# Tuning an antibody Fv against a Halobacteriales DNA-binding protein

The target was a DNA-binding protein from Halobacteriales: MTDSAAPVVLIVEDEPDVAETYNLWLADDYEVRIAADGDEGLDKLDEEVDVVLLDRMMPGLSGDEVLERIRERELGCRVAMVTAVEPDFDILEMGFDAYLSKPIRSGELLETVEKLLERSTYDRLLQKYYALVEKQATLETAKSGAELAESDEYAQLQNRIADLQEELSRTMGGVKDDDDFVAAIQHIGGSEDT

The starting Fv, numbered sequentially along each chain, was: VH: EVQLVQSGAEVKKPGASVKVSCKASGYKFRIYAIHWVRQAPGQGLEWIGGILPSRGIAFYRRKFQGRVTMTADTSTSTVYMELSSLRSEDTAVYYCARGRLFSNALDYWGQGTLVTVSS VL: DVQVTQSPSSLSASVGDRVTITCRSSESLRDDNGRKFLSWYLHKPGKAPQLLIYEASKRASGVPDRFSGSGSGTDFTLTISSLQPEDFATYYCQQTLDFPYTFGQGTKVEIK

A model of the two together, with the target as the first chain:
């Protein structure tokens, strides 16, 4: 077995044409597994899976329930929710790493998978910071300024991000160049860099 | 097959700079971090820092901050490490190595580049 | 910074011996998902280091099964079940949980 094997992506999607479309986009770069429902998804999930693409709305075991079970198993795979369900403030309690609203284009899916794999190499504190920044960006895309301003959950998210940002500045060495480090991690938050 | 091939040995005077290249092949260059590790004579392994090639984002050990710059050229699958203001204690073999996804264990190593700093 | 300390600094052994090297971390190397951020390397003069074990217990590709790793939290062990002539080298542990990624000071395994 070689350590150079392609990263493994598990698609959990109950619509076969959608799953096959994702497979066709990913197969050139990744080893792809497909599950037609949540139970099959959990059966095909093991320590070799690096990324899970997970629909929220599925008959039987929902994507939200699958996500909970993935996190209960303490598996370190990255999970992208890929779904027609519009994000609401409930996503702040969910353990996903990215949220993509259907319909999606091949570029969006490929960039998200690449981004999640790249971030797996970040140090632990940076990974935590970035996970919260992703949730913030997801909500800001889905919600109006008035909705955000009225949400206690969003205010708590902003506070948690600020706390982590300060901790990152201290941990990266207390160098007087902390602004350069913060700029670097803010760049990581932008998935469409030139 | 994953390979990392480094540039050749360098002899430098104190105060100069050195730039070591590391050309990667055999894997998807953009998603794996490349780390730099050195070993001075009679010493253990010392991590210098790493770079995430797709975005050019680098992380440096504090003692090298301000003297080291890591860059990546995705079009040639090459990472560079430049160390400036060289001192005799910077004499070492410098290795590039690929970090595994998730764990960042250094699974493939370059052959090493000897940098000698002498007056 | 997370420090890792190896024990012993050196040891002498004969071919066929069981060898155990320990690595102790100043902080737990287990993340929220249960992944263990401890790796082991073999290093011979004039050669690049070679990864033996990652995630505390996973054997890297091409590494003989006489090498095994164990441990969790702060205490980790590399075991060589039956030492071979090619195993005389310096061994390093490394943590990769938090920057800066730190190596142990090394354990030199010498022929008795």
């Amino acid at each position: 077995m070689t350590d150079s094997a392609a990263p493994v992506v598990l698609i959990v999607e109950d619509e076969p044409d959608v799953a096959e479309t994702y497979n066709l986009w990913l197969a050139d770069d990744y080893e792809v597994r497909i599950a037609a429902d949540g139970d099959e998804g959990l059966d095909k999930l093991d320590e070799e899976v690096d990324v899970v693409l997970l629909d929220r709305m599925m008959p039987g075991l929902s994507g939200d329930e699958v996500l909970e079970r993935i996190r209960e198993r303490e598996l370190g795979c990255r999970v992208a929710m890929v779904t027609a369900v519009e994000p609401d403030f409930d996503i702040l309690e969910m353990g996903f790493d990215a949220y993509l609203s259907k319909p999606i284009r091949s570029g969006e899916l490929l960039e998200t998978v690449e981004k999640l794999l790249e971030r797996s190499t970040y140090d632990r504190l940076l990974q935590k910071y970035y996970a919260l920044v992703e949730k913030q960006a997801t909500l800001e895309t889905a919600k109006s300024g008035a909705e955000l301003a009225e949400s206690d959950e969003y205010a708590q998210l902003q506070n948690r991000i600020a706390d982590l940002q300060e901790e990152l500045s201290r941990t990266m060495g207390g160098v007087k160049d902390d602004d350069d480090f913060v700029a670097a991690i803010q760049h990581i938050g932008g998935s469409e860099d030139t | 097959e994953v390979q990392l091939v480094q540039s050749g040995a360098e002899v430098k005077k104190p105060g100069a700079s050195v730039k070591v290249s590391c050309k990667a092949s055999g894997y998807k260059f953009r998603i794996y971090a490349i780390h730099w590790v050195r070993q001075a004579p009679g010493q253990g392994l010392e991590w210098i820092g790493g770079i995430l090639p797709s975005r050019g984002i680098a992380f440096y050990r504090r003692k090298f901050q301000g003297r080291v710059t890591m860059t990546a050229d995705t079009s040639t699958s090459t990472v560079y490490m430049e160390l400036s203001s060289l001192r005799s204690e910077d004499t070492a073999v410098y290795y590039c190595a690929r970090g595994r996804l998730f764990s960042n264990a250094l699974d493939y190593w370059g052959q090493g580049t000897l940098v000698t700093v002498s007056s | 910074d997370v420090q890792v300390t190896q024990s012993p600094s050196s040891l002498s052994a004969s071919v066929g011996d069981r060898v155990t090297i320990t690595c102790r971390s100043s902080e737990s190397l287990r993340d929220d998902n249960g992944r263990k951020f401890l790796s082991w390397y073999l290093h011979k003069p004039g050669k690049a280091p070679q990864l033996l074990i990652y995630e505390a217990s996973k054997r890297a590709s091409g590494v003989p099964d006489r090498f095994s790793g164990s441990g969790s939290g702060t205490d980790f062990t590399l075991t060589i079940s039956s030492l071979q002539p090619e195993d005389f080298a310096t061994y390093y542990c490394q943590q990769t949980l938090d920057f800066p990624y730190t190596f142990g000071q090394g354990t030199k395994v010498e022929i008795k």

Every structure and mutational effect described here was inferred from a structure prediction model, not measured.

## 1. Heavy-chain F59I

Heavy-chain F59I, in CDR-H2, was predicted to diminish binding. The phenylalanine had grazed target M172, while isoleucine grazed target V175 instead. Farther away, light-chain K58 lost its salt bridge to target E47. The faint contacts at the mutated position did little to explain the decline.

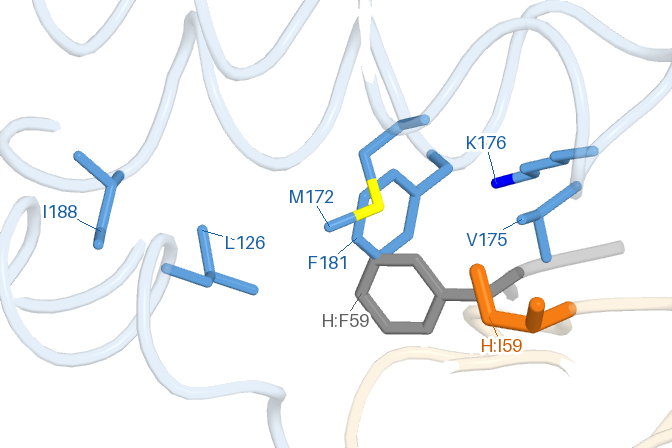
Heavy-chain F59I near target M172 and V175, with the old side chain gray, the new one orange and target residues blue. Here and below, any dashes link polar atoms that lie close in one sampled model; the text counts only contacts that most of the models share.

## 2. Heavy-chain R55T

The CDR-H2 mutation R55T made a far poorer predicted binder than the parent sequence. Heavy-chain R55 had rested against target E118, formed a salt bridge with it and hydrogen-bonded to the backbone of target I188. The variant could not be placed reliably, perhaps because short, neutral threonine offers neither the reach nor the charge.

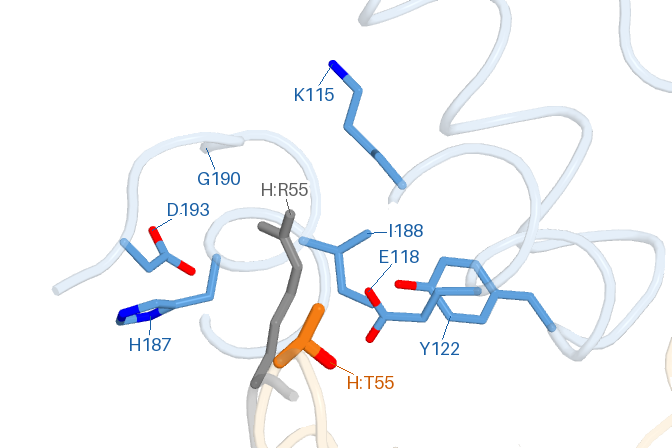
Heavy-chain R55T laid onto the parent pose, near target E118 and I188.

## 3. Heavy-chain R55W

Heavy-chain R55W was predicted to diminish binding sharply, and its pose was uncertain too. Tryptophan is large but cannot form a salt bridge with target E118. With both a small and a bulky replacement faring badly, arginine's flexible reach and positive charge seemed to matter more than size alone.

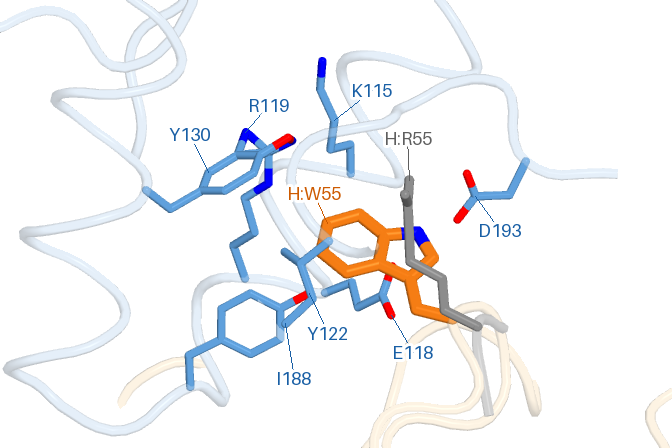
Heavy-chain R55W laid onto the parent pose, near target E118, Y122 and I188.

## 4. Heavy-chain I31Y and light-chain F99Y

Together, heavy-chain I31Y and light-chain F99Y were predicted to boost binding, and this variant became the parent sequence. In CDR-H1, isoleucine had touched target E114 and L117. Tyrosine kept both, reached target P7 and Y30, and hydrogen-bonded to the latter, plausibly because a ring tipped with a hydroxyl suits this partly nonpolar patch.

In CDR-L3, Y99 stayed against target D123 and added a hydrogen bond through its own backbone, but left target M172. The whole pose shifted, with heavy-chain K28 trading a salt bridge to target D29 for a backbone hydrogen bond with target A5. Neither mutation could be credited alone.

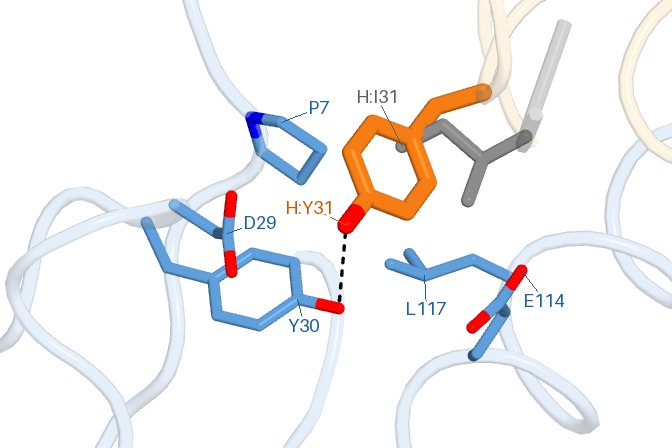
Heavy-chain I31Y among target P7, Y30, E114 and L117.

## 5. Heavy-chain R100Y

With heavy-chain R100Y in CDR-H3, predicted binding fell below that of the new parent sequence. Arginine had formed a salt bridge with target D3. Tyrosine instead lay against target T2 and hydrogen-bonded to the backbone of target M1, which apparently did not make up for the lost charge pair.

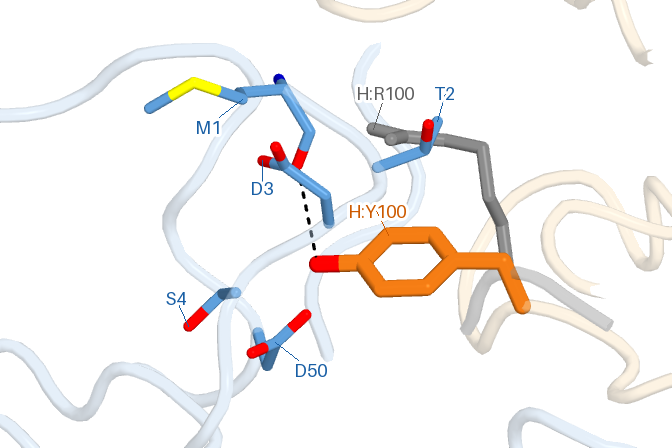
Heavy-chain R100Y beside target M1, T2 and D3.

## 6. Heavy-chain R98N and F102Y, light-chain D98Q and Y99K

Combining heavy-chain R98N and F102Y with light-chain D98Q and Y99K gave a much poorer predicted binder. In CDR-H3, R98 had hydrogen-bonded to the backbone of target S4, and F102 had leaned on target G76 and R78. In CDR-L3, D98 had paired with target R124, and Y99 had contacted target D123. No dependable pose emerged, so the damage could not be traced to one mutation.

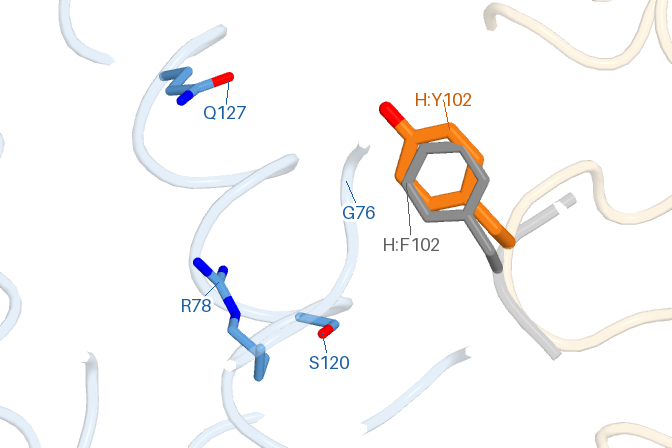
Heavy-chain F102Y near target G76, R78 and S120.

## 7. Heavy-chain Y31I and F102K, light-chain D98E and Y99F

Heavy-chain Y31I and F102K, with light-chain D98E and Y99F, were predicted to diminish binding greatly. Reverting the tyrosines removed hydrogen bonds to target Y30 and D123, and light-chain E98 did not retain the salt bridge to target R124. Heavy-chain K102 found a salt bridge with target D50, but lacked phenylalanine's backbone bond to target S120. The combined result left each mutation's own effect unresolved.

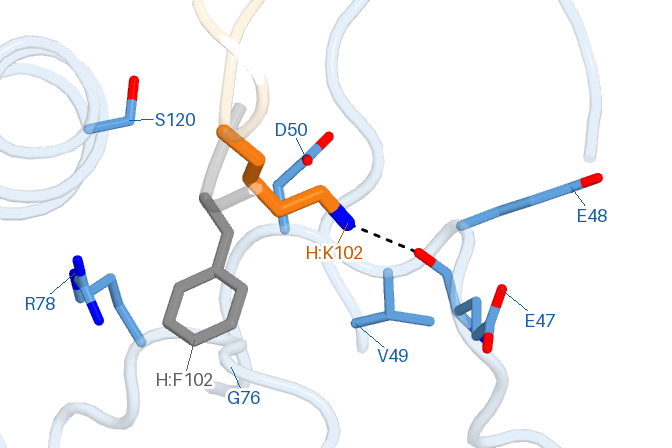
Heavy-chain F102K near target E47, D50, R78 and S120.

## 8. Heavy-chain N104D

On its own, heavy-chain N104D in CDR-H3 produced a far poorer predicted binder. Asparagine had sat against target T121, whereas aspartate hardly reached it, and some CDR-H1 contacts slipped as well. The two side chains are similar in shape, so the likely cause was the added negative charge or the missing hydrogen-bond donor.

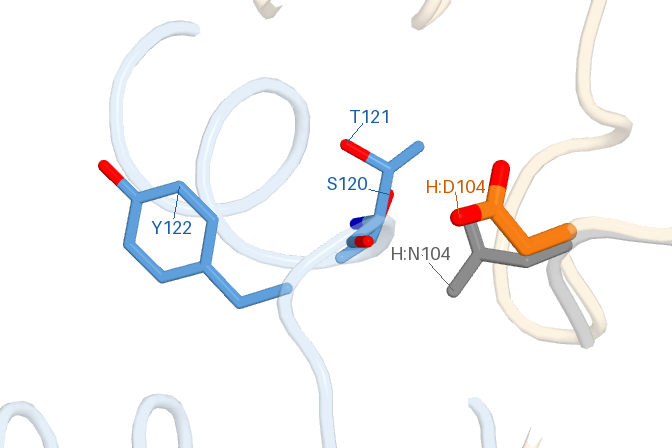
Heavy-chain N104D beside target S120, T121 and Y122.

## 9. Heavy-chain Y31R and S54T, light-chain G34D and D98A

Predicted binding dropped steeply with heavy-chain Y31R and S54T plus light-chain G34D and D98A. Heavy-chain S54 and light-chain G34 had only brushed target E114 and E74, respectively. The other mutations removed the ring beside target P7 and Y30 and the acid paired with target R124. Those losses were plausible causes, but the pose was too uncertain to say more.

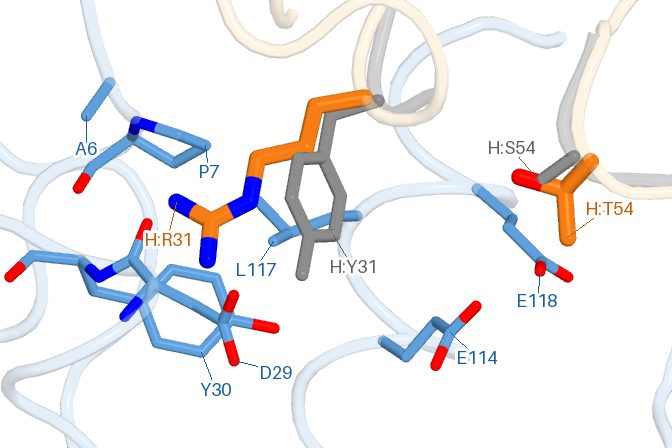
Heavy-chain Y31R and S54T laid onto the parent pose, near target P7, Y30, E114 and E118.

## 10. Heavy-chain N104D and light-chain N33L

Pairing heavy-chain N104D with light-chain N33L yielded a much poorer predicted binder. In CDR-L1, leucine settled against target R71, which asparagine had only skimmed. Heavy-chain D104 again made little contact with target T121. Since N104D alone had caused a large drop, leucine evidently failed to rescue it but was not necessarily harmful.

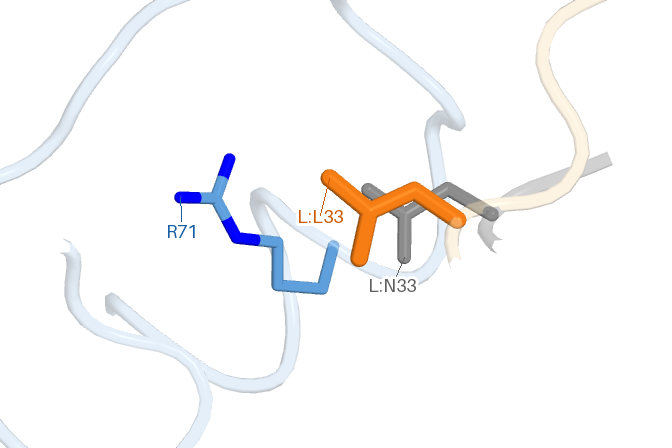
Light-chain N33L beside target R71.

## 11. Light-chain N33Y, L97I, D98E and Y101F

The variant carrying light-chain N33Y, L97I, D98E and Y101F was a better predicted binder and became the parent sequence. Where light-chain N33 had made glancing contacts, tyrosine spread across target R71, G76 and R78 and hydrogen-bonded to target D97.

In CDR-L3, E98 kept the salt bridge to target R124 without aspartate's close approach to the like-charged target D123. Light-chain I97 and F101 preserved existing contacts with target R124 and D123, respectively. Broader packing and reduced repulsion may both have helped, though neither was isolated.

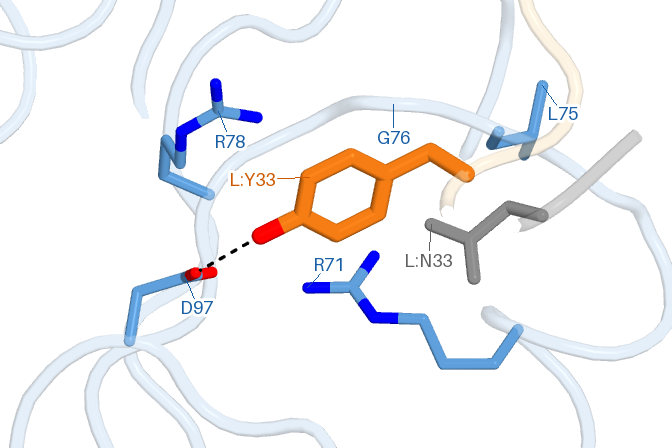
Light-chain N33Y among target R71, G76, R78 and D97.

## 12. Heavy-chain Y27G, L101V and Y108R, light-chain Y99V

Heavy-chain Y27G, L101V and Y108R, alongside light-chain Y99V, were predicted to diminish binding. On the heavy chain, G27 gave up contact with target A5, and neighboring K28 lost its backbone bond there. V101 touched target L117 in place of target P7 and D50, while position 108 stayed peripheral. Light-chain V99 no longer reached target Y122. Smaller side chains may have loosened several parts of the interface at once.

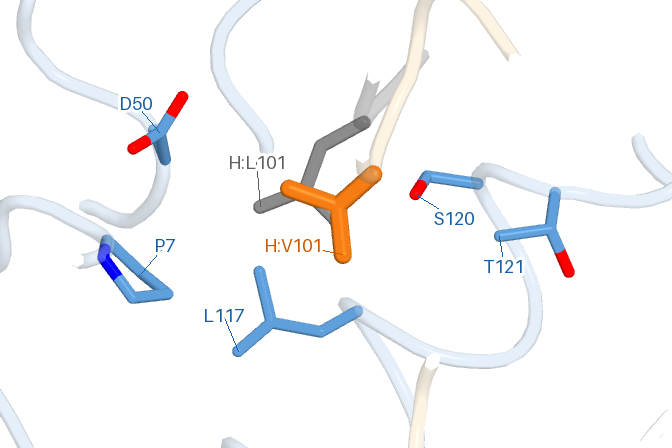
Heavy-chain L101V near target P7, D50 and L117.

## 13. Heavy-chain F102K

Heavy-chain F102K, this time alone, was predicted to boost binding and was carried forward. Phenylalanine had lain against target D50, C77, R78 and S120. Lysine formed a salt bridge with target D50, hydrogen-bonded to the backbones of target E47 and V49, and touched target G76, all while keeping the backbone bond to target S120.

An amine probably suited this cluster of oxygens better than a nonpolar ring did. The same mutation had appeared in variant 7, a reminder that a poor combination can contain a useful change.

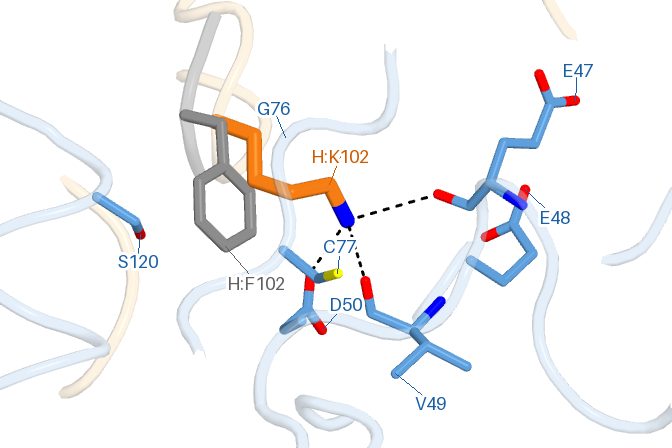
Heavy-chain F102K among target E47, V49, D50 and S120.

## 14. Heavy-chain Y31I and N104S, light-chain Y99F and F101W

Introducing heavy-chain Y31I and N104S with light-chain Y99F and F101W left a poorer predicted binder than the parent sequence. Heavy-chain I31 lost the hydrogen bond to target Y30 and contact with target E114. Heavy-chain S104 still bonded to the backbone of target T121 but no longer nestled against it. Both light-chain replacements kept their contacts, suggesting, without proving, that the heavy-chain mutations were responsible.

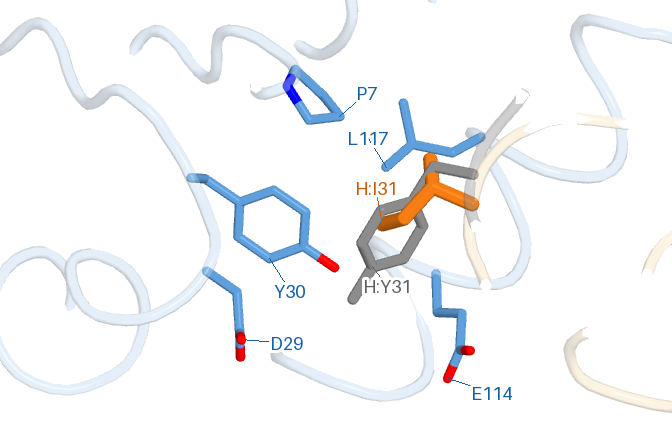
Heavy-chain Y31I near target P7, Y30, E114 and L117.

## What this target wants from a binder

Variant 13 was the best design and a far better predicted binder than the start. It carried heavy-chain I31Y and F102K, plus light-chain N33Y, L97I, D98E, F99Y and Y101F.

Its sequence was: VH: EVQLVQSGAEVKKPGASVKVSCKASGYKFRYYAIHWVRQAPGQGLEWIGGILPSRGIAFYRRKFQGRVTMTADTSTSTVYMELSSLRSEDTAVYYCARGRLKSNALDYWGQGTLVTVSS VL: DVQVTQSPSSLSASVGDRVTITCRSSESLRDDYGRKFLSWYLHKPGKAPQLLIYEASKRASGVPDRFSGSGSGTDFTLTISSLQPEDFATYYCQQTIEYPFTFGQGTKVEIK

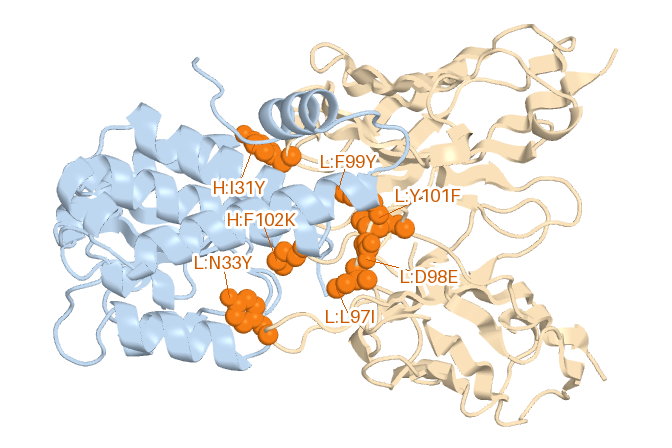
The final complex, with the target pale blue, the binder pale orange and side chains that differ from the start as orange spheres.

The predictions favored long, positive side chains facing the target's acids, notably heavy-chain R55 at target E118 and heavy-chain K102 at target D50. They also preferred arginine to tyrosine at heavy-chain 100, phenylalanine to isoleucine at heavy-chain 59, and a neutral amide at heavy-chain 104, against target T121.

With support only from combined mutations, they favored tyrosines at heavy-chain 31, by target P7 and Y30, at light-chain 33, by target R71, and at light-chain 99, by target Y122 and D123.

The changes to avoid, by these predictions, were removing the charge at heavy-chain 55 and placing an acid at heavy-chain 104. More tentatively, they disfavored trimming the CDR-H1 tyrosines at positions 27 and 31, which lay along the target's N-terminal segment.